A phenylalanine on a helix, with a tryptophan one turn away and glutamates nearby, marked the site where a nanobody was modelled against CasB, a protein of the CRISPR CASCADE complex from Oribacterium. All structures here were computed, and every statement about binding is a prediction from a modelled interface rather than a measurement.

The target sequence: MDEERKSVDAVMRKIIGEIEPIKTLGSGKALLAGIRDSIGKELTNAPQVWPLLFENLPEEYLGDKARITAEENAIYLSLQIYALMQQGASKSERGEVKSTRNIGESLRILRGDESKAKAMDERFNTMVTAGSFEELAHYLRQMVKILKANIDTPSVDYPKLAKDLFWMQKGKQDNILMDWARAYYQTFQKSTVEKENTNE

The starting nanobody: EVQLVESGGGLVQPGGSLTLSCAASGFTFSNFIMAWYRQAPGKKRELVAGVSTKGNLRYMDSVKGRFTISRDNAKNSVYLQMNSLRAEDTAVYYCAAFALDPTGLFYEYWGQGTLVTVSS

The two are predicted to dock like this:
Amino acid sequence: MDEERKSVDAVMRKIIGEIEPIKTLGSGKALLAGIRDSIGKELTNAPQVWPLLFENLPEEYLGDKARITAEENAIYLSLQIYALMQQGASKSERGEVKSTRNIGESLRILRGDESKAKAMDERFNTMVTAGSFEELAHYLRQMVKILKANIDTPSVDYPKLAKDLFWMQKGKQDNILMDWARAYYQTFQKSTVEKENTNE
Amino acid sequence: EVQLVESGGGLVQPGGSLTLSCAASGFTFSNFIMAWYRQAPGKKRELVAGVSTKGNLRYMDSVKGRFTISRDNAKNSVYLQMNSLRAEDTAVYYCAAFALDPTGLFYEYWGQGTLVTVSS
């Protein structure tokens, strides 16, 4: 990564930091609804999201002025995921930004219901084998909606998600999706004391 | 009262030029991103050009090199110079203003639109 450029996760953290204090106010709810309404639209055709990014992203992220950049695309999708997680919450703790290894760790909790685990695993596997960024984005949004519907206080690291989505577009897709899968399929005994150094 | 008033639309032949103007009132113009959007019949509204509060520019691919957006903060106005017009540029053109203030209030204002028709 270029040391002179702002990192995508730092920029995403700043944007979330600006939305978090207002997300329960009428204006913040309207902004988040606008971000959700952007799903399926090119960034430049999403009027409530495009100005937020155009004004608040570092100038080097804006590319050559005609085409959205990998940075813009990654932040746009991560912001949509953030907004989906805020929908319908009456308390601010739902959808809070928390540090996790990656989104695969966040989704792992869906495997905890044995009666649904096979269906969740099939959805996850479909996502990580997607043939395009747009296809992956579609499946990711679907899994996030399931996460929101079934888990009271899910942990999602949106800055890390944005960083991963950026690097996927820069030739790191296979490594990143492997890391997501490793986290998703990790055994759930992470909540018990150290299982370190076992060969599992 | 917030107002965005577009002017300068009309009928023009292919290859011609046209200048759109948008006069703004009722808000602190220099704090707003200004943009031109267009909507052709049966099409979705699309960004044509934008100018940030810092002077950064954005154009859709099909108009880059032909259209120029500019703003004049002293006159509370934004302009779209359209050169080398094509039939595909036929649309209603809308002036738009956007701001997200430090408290997170999002402002979004739209004009009523001005029709541009490019036909031989």

Numbering runs sequentially along each chain and follows no antibody scheme. Each step made replacements in the parent, meaning the best binder up to that point.

The first step combined Asn56Tyr in CDR2 with Leu105Glu in CDR3. The binder's Asn56 had rested against that phenylalanine, target Phe54, along with Glu59 and Leu62, while Leu105 had met target Ser27. The pair was predicted to weaken binding. No reliable pose emerged, so neither the bulky ring nor the new charge could be singled out.

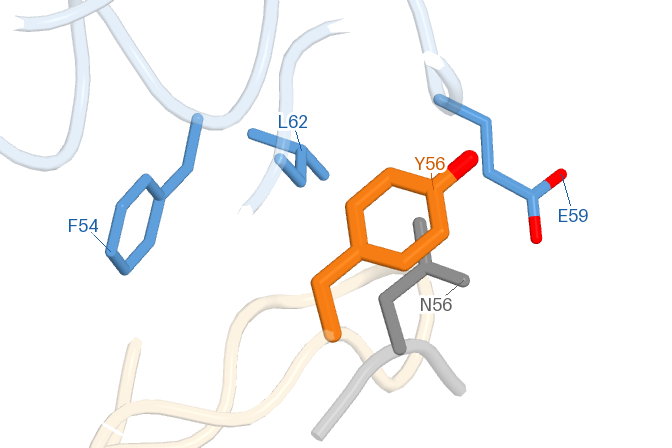
Asn56Tyr near target Phe54, Glu59 and Leu62, with the old side chain gray, the new one orange and target residues blue. These views use one predicted model apiece and draw its polar contacts as dashes; the discussion ignores those that don't recur across predictions.

The second step paired Arg58Glu with Phe98Val. Arg58, in CDR2, had leaned on target Phe54 and formed a salt bridge with Glu72; Phe98, in CDR3, had covered target Pro47, Trp50 and Pro51. Predicted affinity decreased, and the binder's placement was uncertain. Repulsion from Glu72 and a smaller hydrophobic surface were both plausible causes.

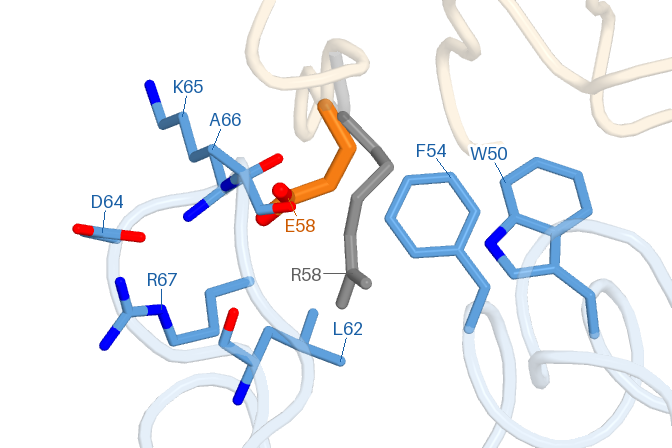
Arg58Glu overlaid on the parent's pose, near target Trp50, Phe54 and Arg67.

Next came Ile33Arg with Phe98Tyr. Ile33, in CDR1, had shared target Trp50 and Pro51 with Phe98 and also reached Phe54. These replacements were predicted to destabilize the complex. The geometry was unresolved, but burying a charge or a hydroxyl on this nonpolar patch would probably be costly.

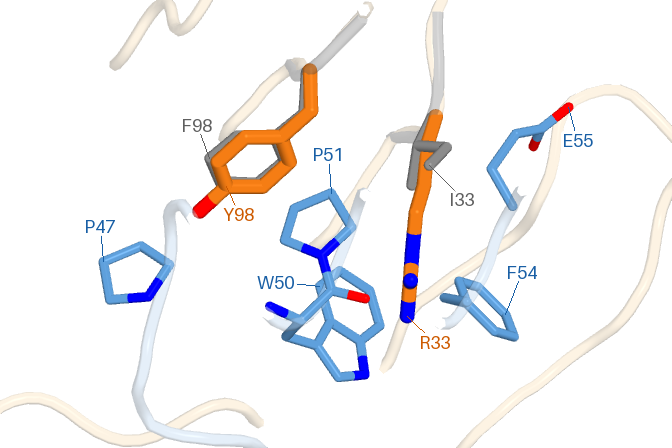
Ile33Arg and Phe98Tyr overlaid on the parent's pose, near target Trp50, Pro51 and Phe54.

Step four tried Arg58Asn, changing the partner of target Phe54 and Glu72, with Leu100Asp, where the leucine had grazed target Leu31 and Leu52. Predicted affinity fell, with no dependable pose. Asparagine cannot form a salt bridge and aspartate suits leucine neighbours poorly, so either could have contributed.

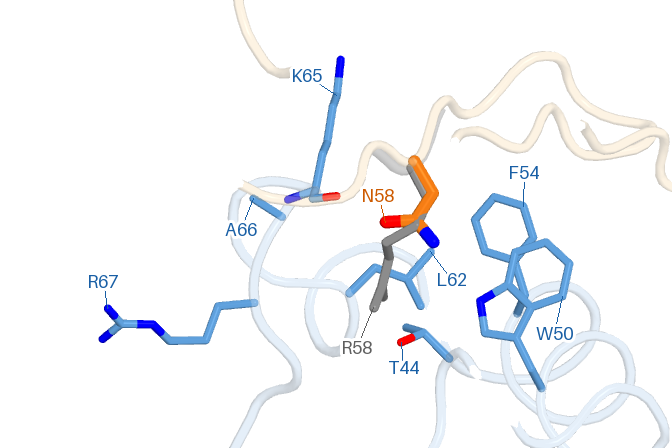
Arg58Asn overlaid on the parent's pose, near target Trp50, Phe54 and Arg67.

Arg58Tyr alone then put a ring where the arginine had met target Phe54 and Glu72. It was predicted to weaken binding. Its contacts could not be established, but an aromatic surface apparently did not substitute for arginine's charge and flexible reach.

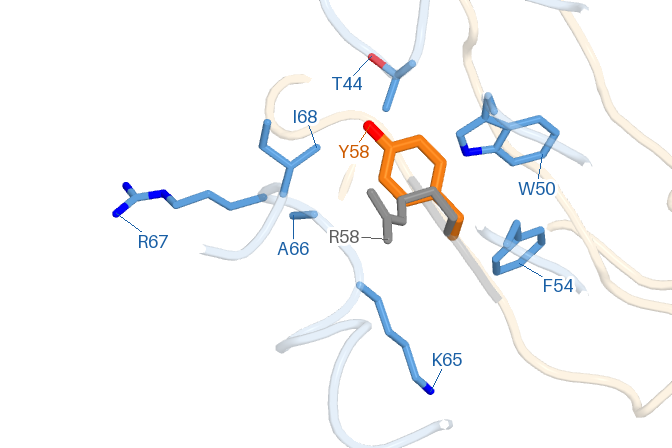
Arg58Tyr overlaid on the parent's pose, near target Trp50, Phe54 and Ile68.

Step six joined Val51Trp to Phe106Asn. Val51 had only brushed target Phe54, whereas Phe106 had lain against target Gln48. The combination was predicted to destabilize the complex and yielded no trustworthy arrangement. Tryptophan may have crowded the base of CDR2, or asparagine may have given up useful packing.

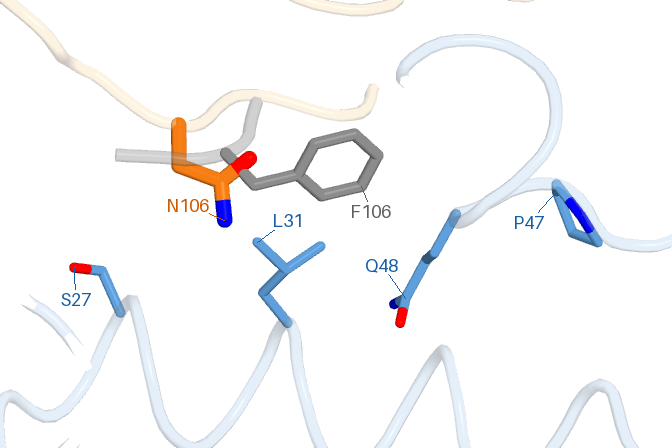
Phe106Asn overlaid on the parent's pose, near target Pro47 and Gln48.

Phe98Trp followed, enlarging the ring that had covered target Pro47, Trp50 and Pro51. Predicted affinity decreased. The variant could not be placed with confidence, so a poor fit for the larger indole was only an inference.

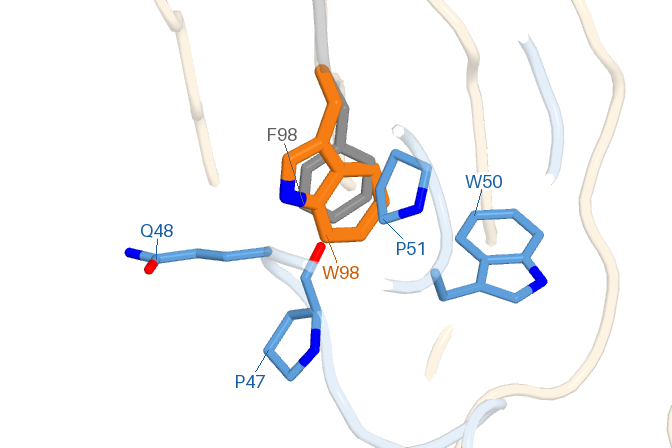
Phe98Trp overlaid on the parent's pose, near target Pro47, Trp50 and Pro51.

Step eight made Gly104Ala and Phe106Tyr. The glycine had skimmed target Ile22 and Ser27, and the phenylalanine had contacted Gln48. Together they were predicted to weaken binding, so the starting design remained the parent. No clear pose showed why, though alanine might have restricted the loop, or the hydroxyl might have lacked a partner.

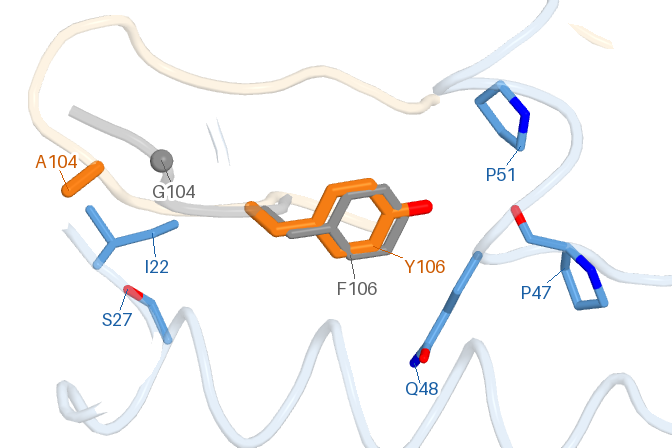
Gly104Ala and Phe106Tyr overlaid on the parent's pose, near target Ile22, Ser27 and Gln48.

Step nine introduced Asn31Arg and Asn56Arg. Asn31, in CDR1, had no persistent target contact, while binder Asn56 had sat against target Phe54, Glu59 and Leu62. Predicted affinity increased greatly, and this became the parent. Arg56 kept the packing with Phe54 and Leu62, formed a salt bridge with Glu59, and hydrogen-bonded to the target backbone at Phe54, Glu55 and Leu57. Elsewhere, binder Leu100 took over from Phe98 against target Pro51, and binder Ala35 eased away from Trp50. Arginine suits the end of a helix, where exposed carbonyls can accept its hydrogen bonds. Because Arg31 found no steady partner, Arg56 was the likelier contributor, although neither was tested alone.

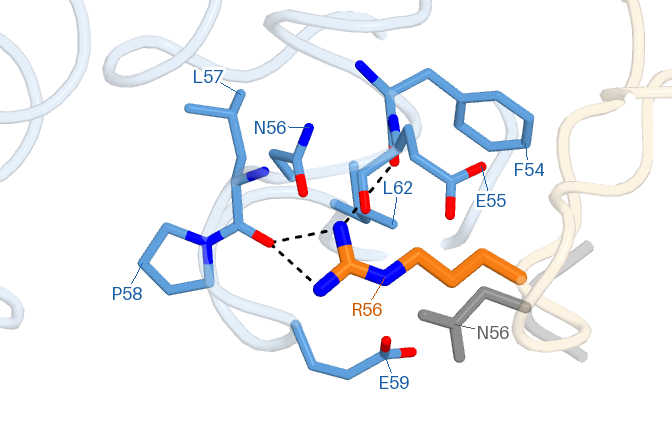
Asn56Arg near target Phe54, Glu55, Leu57, Glu59 and Leu62.

Tyr59Phe then removed a hydroxyl from a CDR2 residue whose backbone had hydrogen-bonded to that of target Lys65. The replacement was predicted to stabilize the complex and was carried forward. The backbone bond persisted, and binder Lys54 gained a hydrogen bond to target Asn56. The local contacts did not explain the gain; CDR2 may have settled differently.

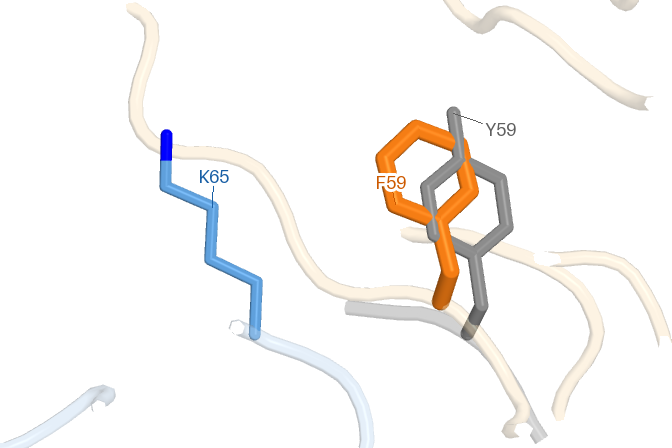
Tyr59Phe beside target Lys65.

Step eleven made Leu57Ile in the binder, whose leucine had lightly touched target Phe54 and Lys65. Predicted affinity decreased. Isoleucine brushed only Lys65, and the binder lost Ser52's packing on Phe54, Lys54's hydrogen bond to target Asn56, and Tyr37's bond to the backbone of target Thr44. Branching closer to the backbone may have shifted CDR2 and the binder's seating.

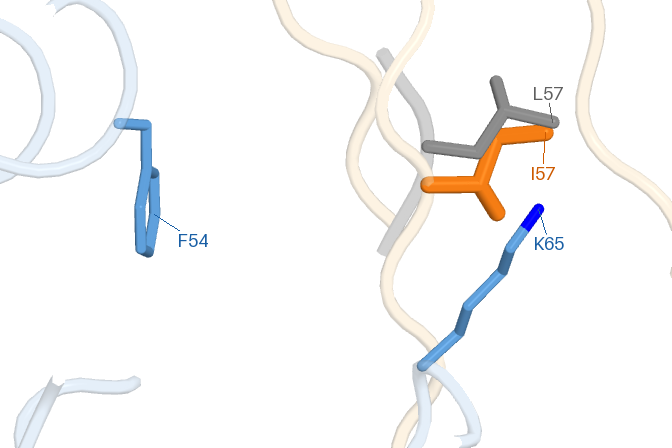
Leu57Ile near target Phe54 and Lys65.

Phe32Tyr next added a hydroxyl to a CDR1 residue with no lasting target contact. Predicted affinity was essentially unchanged, and the parent was retained. Tyrosine also stayed clear of the target, which probably explained the indifference.

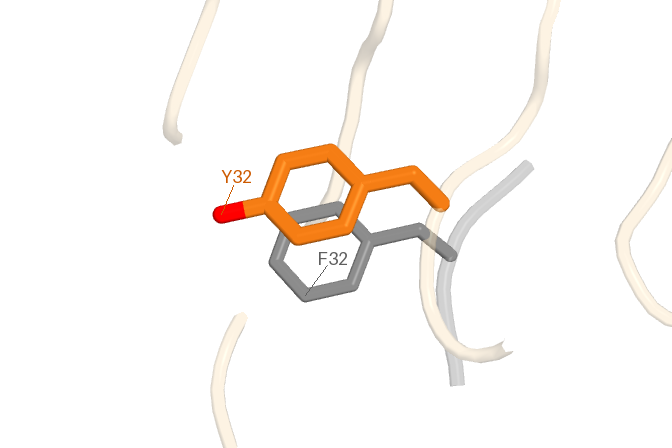
Phe32Tyr, with no target residue close enough to draw.

Step thirteen combined Phe32Tyr, away from the target, with Leu57Ile, at the fringe of target Phe54 and Lys65. The pair was predicted to weaken binding greatly. Neither new residue held a steady contact, the binder's Tyr37 and Lys54 bonds vanished again, and Arg56 lost its salt bridge to target Glu59. A replacement that was neutral alone thus appeared to deepen the cost of another.

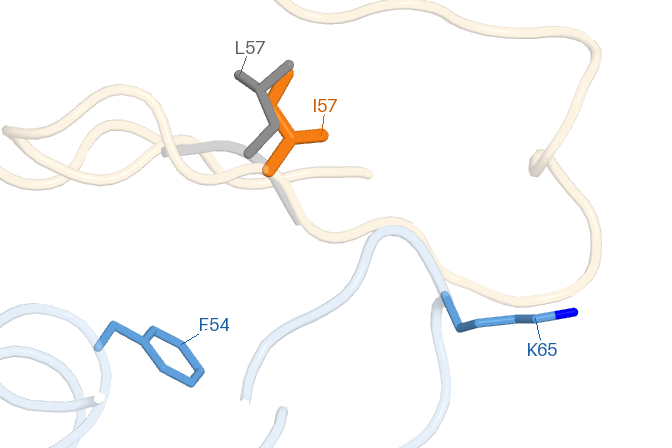
Leu57Ile in the double replacement, near target Phe54 and Lys65.

Ala99Gly and Leu105Thr then trimmed CDR3 residues that had made glancing contact with target Pro51 and Ser27, respectively. They were predicted to strengthen binding, and both entered the parent. Neither new residue touched the target consistently, and binder Leu100 stopped packing against target Leu31 and Leu52. The contacts therefore left the improvement unexplained, though a more relaxed loop was possible.

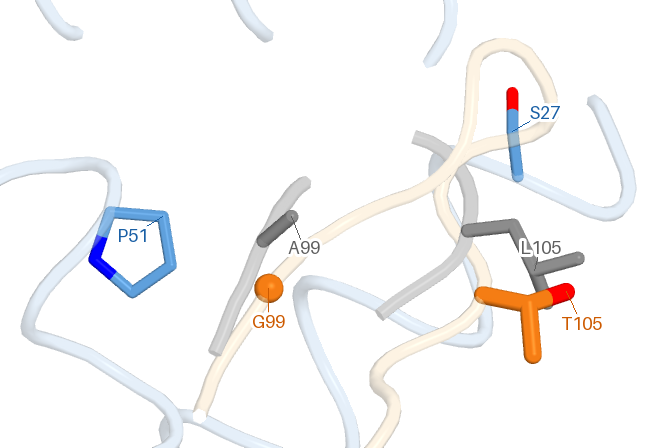
Ala99Gly and Leu105Thr near target Pro51 and Ser27.

Step fifteen made Ala35Met and Ser52His. Ala35 had just reached target Trp50, and Ser52 had nestled against Phe54. Predicted affinity dropped sharply, and no convincing pose was found. One or both larger side chains probably intruded on space needed by the target's rings.

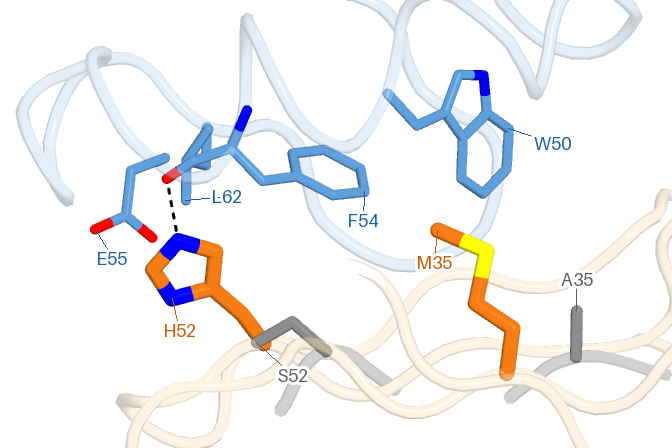
Ala35Met and Ser52His near target Trp50, Phe54 and Glu55.

Arg56Ser came next, with Leu57Val. The arginine had engaged the target's backbone and Glu59 while lying along Phe54, Glu55 and Leu62; binder Leu57 had skirted target Phe54, Leu62 and Lys65. The pair was predicted to destabilize the complex severely, and its pose was uncertain. Serine likely could not sustain arginine's network, but valine branches like isoleucine and may have shared the blame.

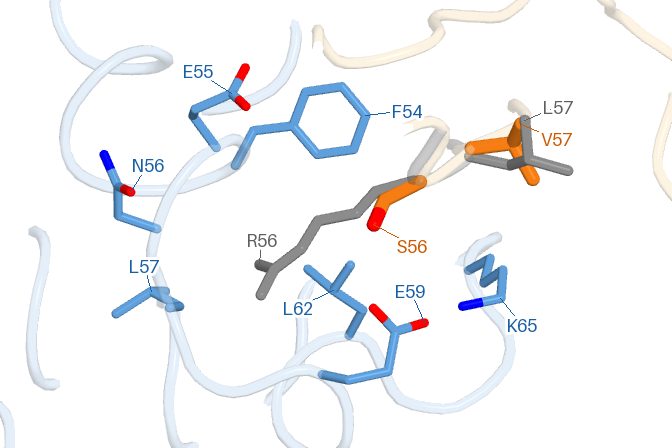
Arg56Ser and Leu57Val overlaid on the parent's pose, near target Phe54, Glu59 and Leu62.

Step seventeen made Arg58Asn alone. In this parent, Arg58 had rested on target Phe54, paired with Glu72 and hydrogen-bonded to the backbone of Arg67. Predicted affinity decreased steeply. No reliable contacts could be read, but the short, neutral asparagine presumably could not span those partners.

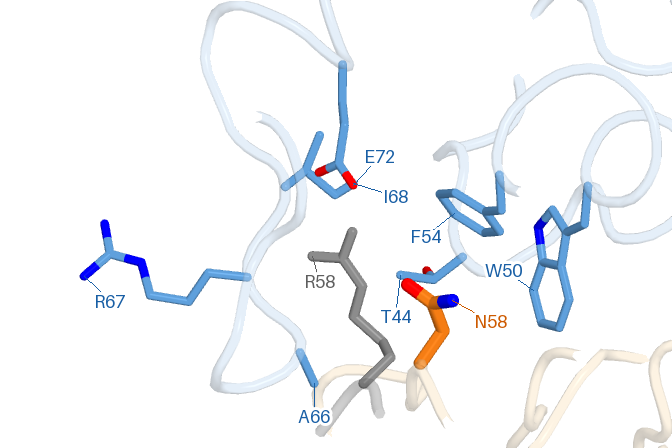
Arg58Asn near target Phe54, Arg67 and Glu72.

The best design overall came from step fourteen and carried Asn31Arg, Asn56Arg, Tyr59Phe, Ala99Gly and Leu105Thr. Its interface was modelled with confidence, and its predicted affinity was far above that of the start.

Its sequence: EVQLVESGGGLVQPGGSLTLSCAASGFTFSRFIMAWYRQAPGKKRELVAGVSTKGRLRFMDSVKGRFTISRDNAKNSVYLQMNSLRAEDTAVYYCAAFGLDPTGTFYEYWGQGTLVTVSS

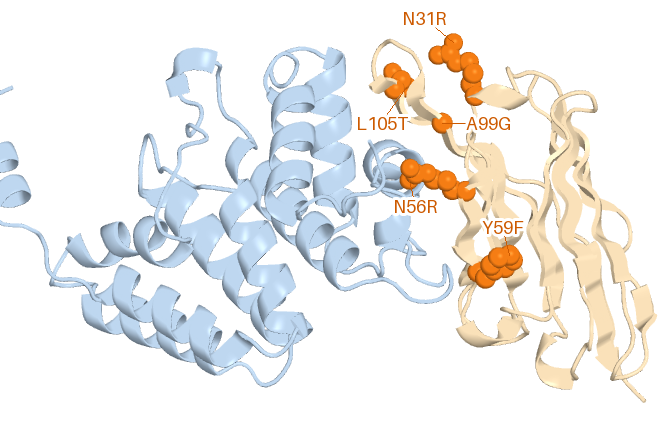
The final complex, with the target pale blue, the binder pale orange and side chains that differ from the start as orange spheres.

The predictions favored a binder that met target Pro47, Trp50, Pro51 and Phe54 with nonpolar side chains, supplied by Ile33, Leu47, Phe98, Leu100 and Phe106, while keeping positions 35 and 52 small. They favored arginines at binder positions 56 and 58, able to lie against Phe54 and reach Glu59 and Glu72, respectively. Around this core, binder Thr53 and Lys54 hydrogen-bonded to target Glu55, and the backbone at position 59, where phenylalanine was preferred to tyrosine, paired with target Lys65. The framework's Tyr37, Asp61 and Lys64 added polar contacts. The predictions argued against giving up Arg58, putting tryptophan at 98, or exchanging binder Leu57 for a side chain branched near the backbone. Less directly, through paired replacements, they also discouraged shortening Arg56, crowding the target's rings and placing charge on its nonpolar patch.